The target is the O-methyltransferase MSMEG_5073 from Porphyromonas macacae, or possibly one domain of it. Its sequence: MINFDAEEAYILQHTDAPEPVLAALERLAHVRLSRPRMISGTLQGRVLKMLVRLLKPKRILELGTYTGYSALCLAEGLPEGGHVDTVECDDEMEDFICHFLRLSPYGRLVTLHLGDALELTHELMSRERYDMVYMDANKREYPAYYKAVMEYLPVGGILVADNTLWDGKLVQDPPPTDAQSVAIMAFNDLVQSDDRVENLILPLRDGLTVIYRVK

The starting design is a helical minibinder of 93 residues: GSYEYLREDFAEMADELARILNGEIDVFPGFDFDVYEMRALLELILDNEDDEDFKEFFLDDDEDDEEDNKELMEMARDLLKQIDEYEENKKNQ

A model of the two together, with the target as the first chain:
């Protein structure tokens, strides 16, 4: 898109910083998981919080907890009485995630559910109204997640999907044939052809699609 | 493990702070360790230095490495002192 290093630095210097504890937790999670630090991860957390501030959702459903960092970013933006339900399939992460969440005052606004994201989407969204859904789970399942979410997402609600440009692979020649890339391309086509929604892909890091339900 | 990566982070922080305090550079050279993030991380670790679950989950996988954790905490305290000096100098501009 642009001169990423210099312009991203300027952008971050002119974007409100996360609460100090969230900044520390992001770094700690990346170090513990032996992952290199990435500037764009901080900006995406700020975008998630801003979307929450603008939408003022009562309940958010997150598909794919990982460490809990994005759940905390969403929670940071919540109006009073708001809540985040986050879903993780890897039960070996439960103790880490629960402890990670307790280190932040926003953690009390987050509930972890262990299980299959598709099954839990149907269970949770059939019982409660979710004004916002954030997808960052198994990329092979994105089309299925979309279909499930759209059974319940109210008019005026939003669905946000991460990693929808997939590190440039989607525009390569010849086209990718791996299951993850194929599924993300199918998801992007499905969303674009769906007249129930308006959508755009924000060119942030690996693609952040925002989908607004109009009917 | 996690101790080694945090120790590398702290060494990098110390180097960047030393270069700024010595006048070799005027601003931090990157965005991995701005002063805001450095302070927040160091304070989080020190605030939880007596929490065995915190140390197990976030610092190392071996609960018998108490000496390594003690060394890490000493490095963190030293870095906070250097950050305090840096921030005091900024107030005098």
């Amino acid at each position: 898109m642009i001169n990423f290093d210099a312009e991203e630095a300027y952008i971050l210097q002119h974007t409100d910083a996360p609460e100090p504890v969230l900044a520390a937790l992001e770094r700690l999670a990346h170090v513990r998981l032996s992952r290199p630090r990435m500037i764009s991860g901080t900006l995406q957390g700020r975008v998630l919080k801003m979307l929450v501030r603008l939408l003022k959702p009562k309940r958010i459903l997150e598909l794919g907890t990982y460490t809990g960092y994005s759940a905390l970013c969403l929670a940071e933006g919540l109006p009073e009485g708001g809540h985040v339900d986050t879903v993780e399939c890897d039960d070996e992460m439960e103790d880490f995630i629960c402890h990670f969440l307790r280190l932040s005052p926003y953690g009390r606004l987050v509930t972890l559910h262990l299980g299959d994201a598709l099954e839990l989407t149907h269970e949770l969204m059939s019982r409660e109204r979710y004004d916002m859904v954030y997808m960052d789970a198994n990329k092979r399942e994105y089309p299925a997640y979309y279909k499930a979410v759209m059974e319940y997402l109210p008019v005026g609600g939003i669905l946000v999907a991460d990693n929808t440009l997939w590190d440039g692979k989607l525009v390569q020649d010849p086209p990718p044939t791996d299951a993850q890339s194929v599924a993300i391309m199918a998801f992007n086509d499905l969303v674009q052809s769906d007249d129930r929604v308006e959508n755009l892909i924000l060119p942030l890091r690996d693609g952040l699609t925002v989908i607004y339900r109009v009917k | 493990g996690s101790y080694e990566y945090l120790r590398e982070d702290f060494a990098e922080m110390a180097d960047e702070l030393a270069r700024i305090l010595n006048g070799e550079i005027d601003v931090f050279p990157g965005f991995d360790f701005d002063v805001y993030e450095m302070r927040a991380l160091l304070e989080l670790i020190l605030d939880n230095e007596d929490d065995e679950d915190f140390k197990e989950f976030f610092l190392d996988d071996d609960e018998d490495d108490e000496e390594d954790n003690k060394e890490l905490m000493e490095m963190a305290r030293d870095l906070l002192k250097q950050i305090d000096e840096y921030e005091e100098n900024k107030k005098n501009q």

The site is a mostly helical surface where the target's A24, L25, L28, F96, F100 and L103 form a hydrophobic patch, with its R27 and R32 nearby. Every structure and outcome here is computed, and none has been tested in the lab.

## Step 1: L44V and F54S

In the L44V/F54S variant, the predicted interaction with the target is greatly weakened. In the starting design, binder L44 on helix 2 covers the target's A24, L25 and L28, while binder F54 on helix 3 meets target L28 and L103. Valine is shorter and serine small and polar, so both plausibly leave gaps, though the variant has no reliable pose to inspect.

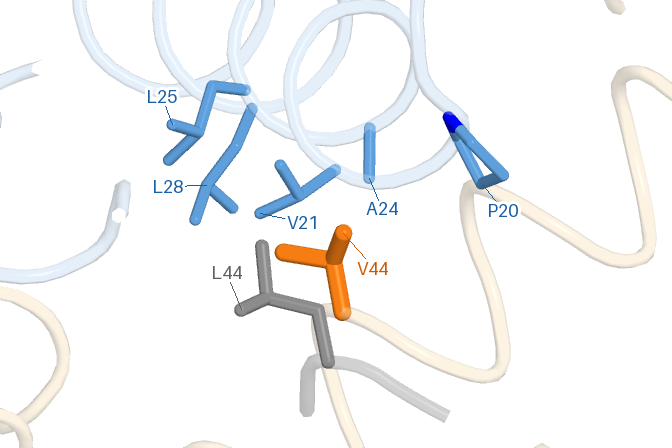
L44V, laid onto the starting pose near target A24, L25 and L28, with the old side chain gray, the new one orange and target residues blue. The close-ups each come from a single predicted structure, whose polar contacts are dashed; some don't hold up in repeat predictions, and the text doesn't count them.

## Step 2: E37R and L44Q

Taken together, E37R and L44Q appear to strongly disfavor predicted binding, and no dependable pose emerges. Binder E37 only grazes the target's A23, and arginine there may bring positive charge near target R27. Glutamine at 44 offers a polar amide to a greasy surface. Either could be responsible.

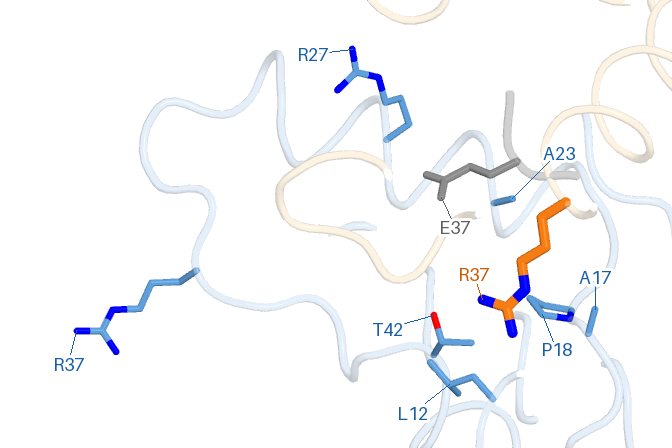
E37R with target A23, R27 and R37.

## Step 3: D9G, L41V and F58M

The binder carrying D9G, L41V and F58M is predicted to fall far short of the running best, still the starting design. Glycine gives up binder D9's salt bridge to target R27. Valine shortens L41, which lies against target A24 and L28, and methionine replaces a ring nestled among target L28, F96, H99, F100 and L103. With the pose now uncertain, these effects cannot be separated.

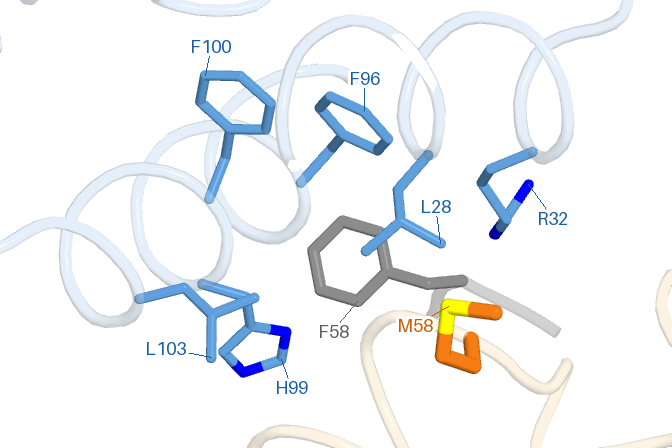
F58M with target L28, F96, F100 and L103.

## Step 4: D34E

With D34E, the predicted interaction is strengthened, and this becomes the running best. Neither aspartate nor glutamate at this helix 2 position holds a steady contact, and binder F57 even loses its backbone hydrogen bond to target R32. Glutamate generally suits helices better, but the contacts do not explain the gain.

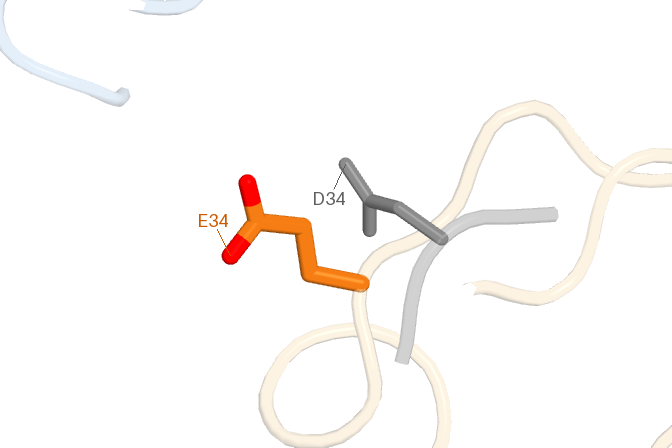
D34E, with no target residue close enough to draw.

## Step 5: Y3M and F54Y

As a pair, Y3M and F54Y appear to be very unfavorable for predicted binding, leaving no trustworthy pose. In the running best, binder Y3 leans against target R32 and hydrogen-bonds to it, a bond methionine is ill suited to replace. Tyrosine at 54 may push a hydroxyl into the nonpolar surroundings of target L103.

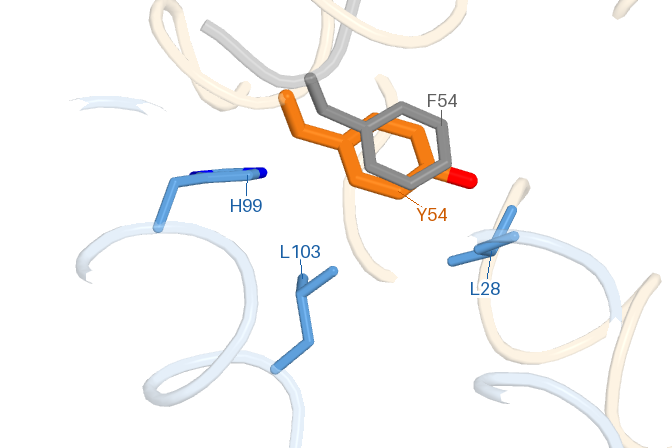
F54Y, laid onto the running best's pose near target L28, H99 and L103.

## Step 6: L44F

The binder carrying L44F is predicted to bind far less well than the running best. Leucine here fits against the target's L25, L28 and L103. Phenylalanine is hydrophobic too, but the model cannot place this variant with confidence. Perhaps the larger, stiffer ring lacks room in the present arrangement.

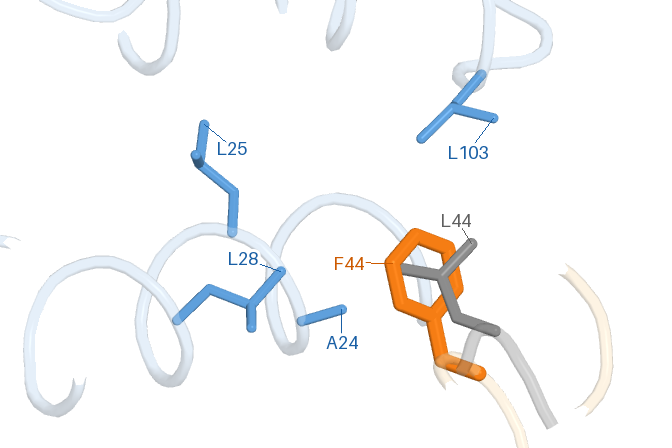
L44F with target A24, L25, L28 and L103.

## Step 7: F58W

In the F58W variant, the modelled interaction is weakened. The phenylalanine touches target L28 and F96, and tryptophan extends that reach to R32, H99, F100 and L103. Elsewhere, contacts are both gained and lost: binder F57 recovers its hydrogen bond to target R32, while binder Y36, L44 and D53 let go of target P20, L25 and H99, respectively. A wider local footprint need not improve the whole interface.

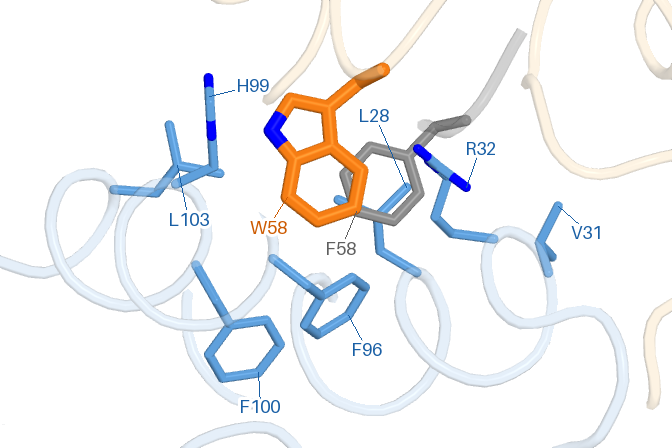
F58W with target L28, R32, F96 and F100.

## Step 8: Y5R, M38Q and F58W

Together, Y5R, M38Q and F58W appear to strongly favor predicted binding, and all are carried forward. On helix 1, a tyrosine that skims target V31 gives way to an arginine that rests on target V31 and S34 and hydrogen-bonds to the backbone of R32. Binder position 38, previously without a steady contact, now hydrogen-bonds to target R27. The pose shifts, bringing the binder against target M1, A9 and Q13.

Binder W58 touches the same residues as in step 7. The difference comes from adding Y5R and M38Q, though their shares are unknown.

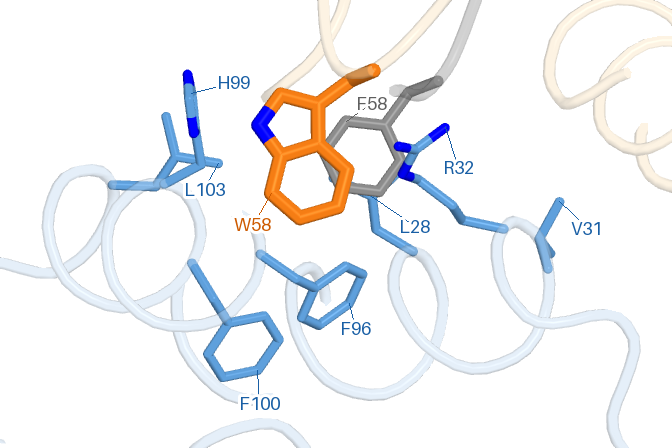
F58W with target L28, R32, H99 and L103.

## Step 9: E34D, Y36E, E37N and D60E

The binder carrying E34D, Y36E, E37N and D60E roughly matches the running best in predicted binding, and is not kept. In the shifted pose, binder E34 reaches target M1, I2, R27 and R37, while the shorter aspartate keeps only the R27 salt bridge. Binder position 36 loses its hold around target P18, and position 60 stays out of contact. Asparagine at 37 gives up salt bridges but removes a negative charge near target E26, which may offset some losses.

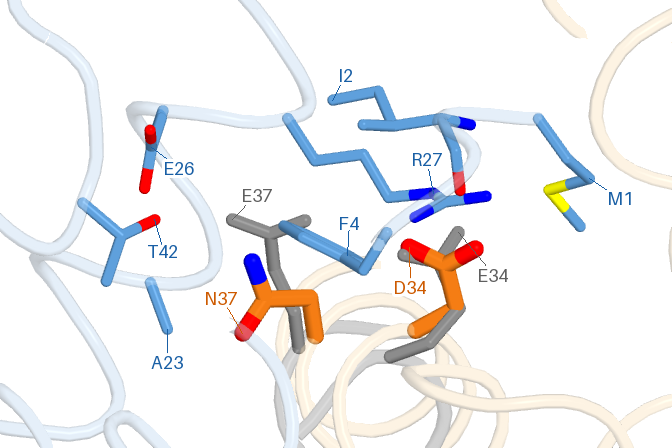
E37N and E34D with target M1, I2, E26 and R27.

## Step 10: F33I

With F33I, the predicted interaction is essentially preserved, and the running best stands. Binder F33 lies against target L12, P18 and T42, whereas isoleucine meets target F4 and L12. This nonpolar corner seems to accept either shape.

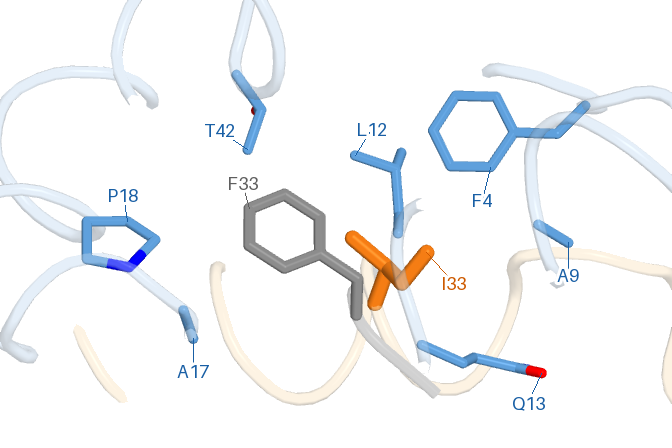
F33I with target F4, L12, P18 and T42.

## Step 11: R5K and E16R

In combination, R5K and E16R appear to be about neutral for predicted binding, and are set aside. Lysine, also long and positive, keeps the hydrogen bond to the target's R32 backbone and adds one to its S34. Arginine at binder position 16 loses the glutamate's contact with target M1 at no evident net cost.

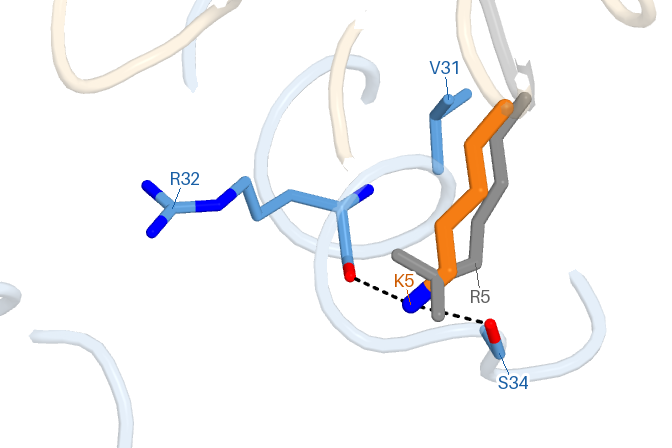
R5K with target V31, R32 and S34.

## Step 12: R5Y, D9W and M13Y

The binder carrying R5Y, D9W and M13Y is predicted to trail the running best by a wide margin. Tyrosine at 5 loses the hydrogen bond to target R32. Tryptophan at 9 trades the salt bridge with target R27 for contact along R27, V31 and P36, and tyrosine at 13 leaves target M1. Helix 1 may fit poorly with so much aromatic bulk.

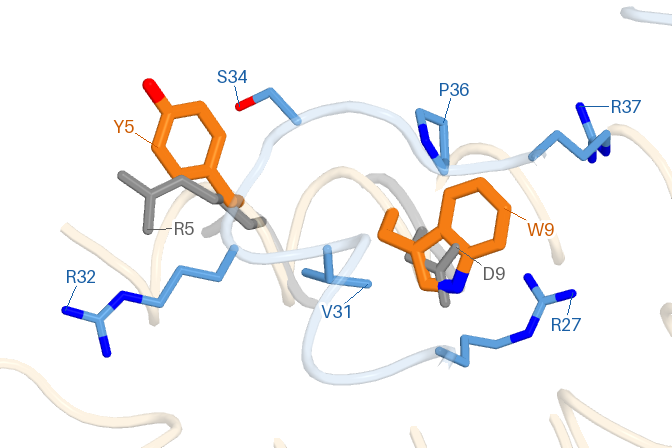
D9W and R5Y with target R27, V31, R32 and P36.

## Step 13: S2E, E16W and F57N

In the S2E/E16W/F57N variant, the predicted interaction is sharply weakened, with no reliable pose. Binder S2 had a hydrogen bond to target R32, E16 touched target M1, and F57 spread across target R32, D95, F96 and H99. Losing that bond, adding bulk or removing the ring could each contribute.

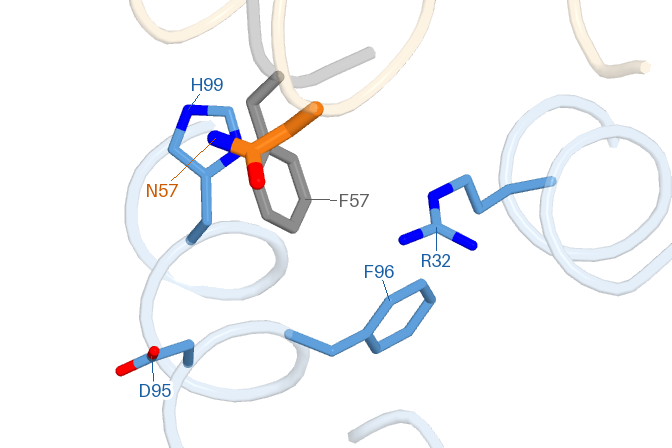
F57N with target R32, D95, F96 and H99.

## Step 14: A40S

On its own, A40S appears to be neutral in the prediction, and is not adopted. Serine sits against the target's P20 and A24 just as alanine does, probably because it is nearly as small.

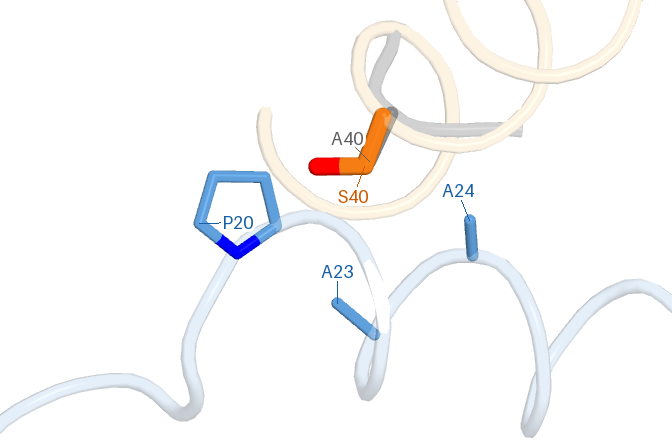
A40S with target P20, A23 and A24.

## Step 15: E34L, Q38D and F57T

The binder carrying E34L, Q38D and F57T is predicted to bind about as well as the running best, which stays in place. Leucine at 34 meets target M1 and F4 but cannot form the salt bridges to target R27 and R37. Aspartate at 38 takes them over, suggesting that the charge can come from either position. Threonine at 57 keeps the backbone hydrogen bond to target R32 and contact with H99, so a ring is not essential there.

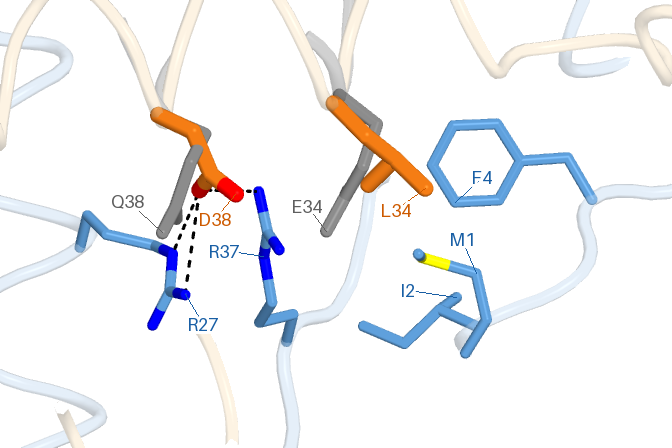
E34L and Q38D with target M1, F4, R27 and R37.

## Step 16: E37G and N48H

With E37G and N48H, the predicted interaction is strengthened, giving a new running best. Glycine surrenders binder E37's salt bridges to target R27 and R37, but also ends its likely repulsion from target E26. Histidine at 48 reaches target L103, where asparagine had no steady contact, and binder L44 regains target L25 and L103. Charge relief and better packing may both help.

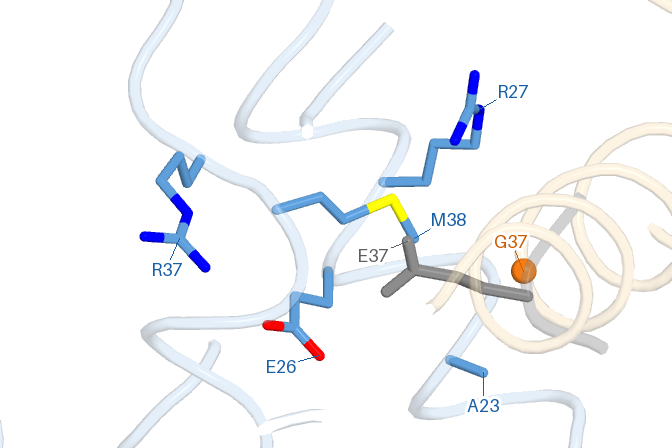
E37G with target A23, E26, R27 and R37.

## Step 17: D9Q, V27P, F33I and L44F

As a group, D9Q, V27P, F33I and L44F appear to favor predicted binding, and all are kept. Binder F44 retains leucine's contacts with target A24, L25 and L103 and adds V21. Isoleucine at 33 again finds target F4 and L12. Glutamine at 9 drops the salt bridge to target R27, and the loop proline makes no steady contact. Binder H48 also loses target L103.

L44F alone was very costly in step 6. The shifted pose or the intervening mutations may have made room for it, but its own contribution here is not isolated.

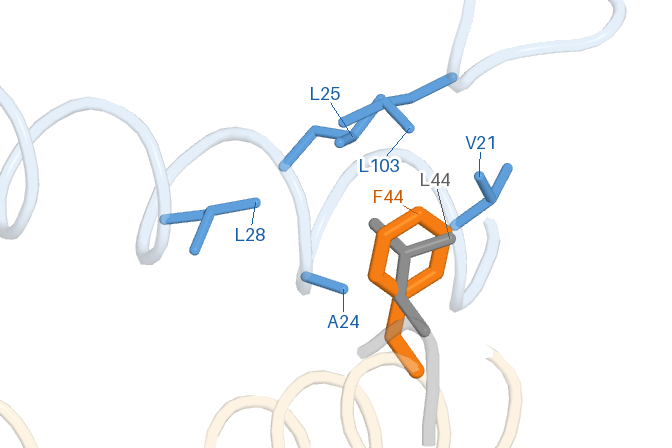
L44F with target V21, A24, L25 and L103.

## Step 18: E16M, F28W and F31I

The binder carrying E16M, F28W and F31I is about level with the running best in predicted binding, and is not retained. Methionine at 16 keeps the contact with target M1, while the new residues at 28 and 31 lose theirs, and the tryptophan only brushes target N3. The target's N-terminal edge seems forgiving.

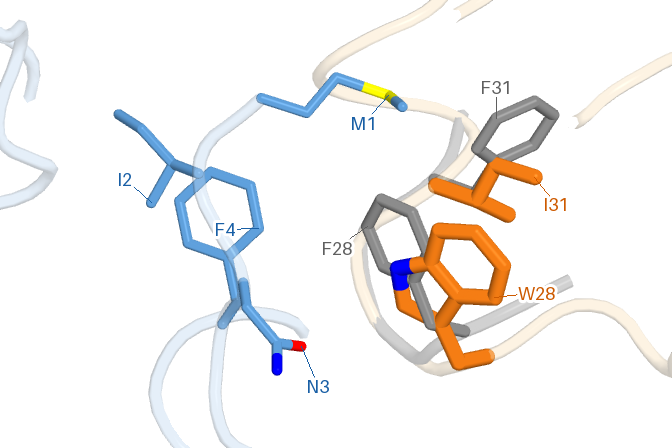
F28W and F31I with target M1, I2, N3 and F4.

## What this target wants

The best design overall comes from step 17, with a confidently modelled interface and predicted binding far better than the start's: GSYERLREQFAEMADELARILNGEIDPFPGFDIEVYGQRALLEFILDHEDDEDFKEFWLDDDEDDEEDNKELMEMARDLLKQIDEYEENKKNQ

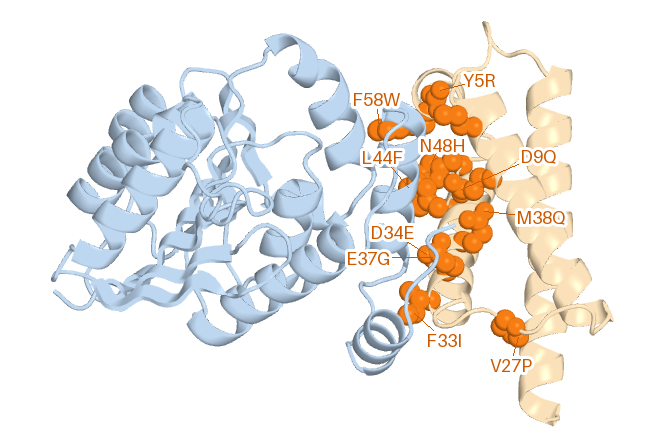
The final complex, with the target pale blue, the binder pale orange and side chains that differ from the start as orange spheres.

The predictions favor a hydrophobic core at binder positions 41, 44, 54 and 58, covering the target's A24, L25, L28, F96, F100 and L103. Leucine serves at 41 and phenylalanine at 54. Phenylalanine at 44 and tryptophan at 58 belong to the best design, yet each hurt when tried alone, so extra bulk depends on context.

Around that core, they favor arginine or lysine at binder position 5 to reach the target's backbone near V31 and R32, and an acid at 34 or 38 for target R27 and R37. Glutamine at 38 can hydrogen-bond to that R27 instead. Small residues suit binder positions 37 and 40, and either isoleucine or phenylalanine suits 33.

The predictions argue against smaller or more polar residues in the core, and against loading helix 1 with aromatics at 5, 9 and 13. An acid beside target E26 may also be worth avoiding. Each of these cautions rests on combined mutations, so they describe patterns more than the cost of any single change.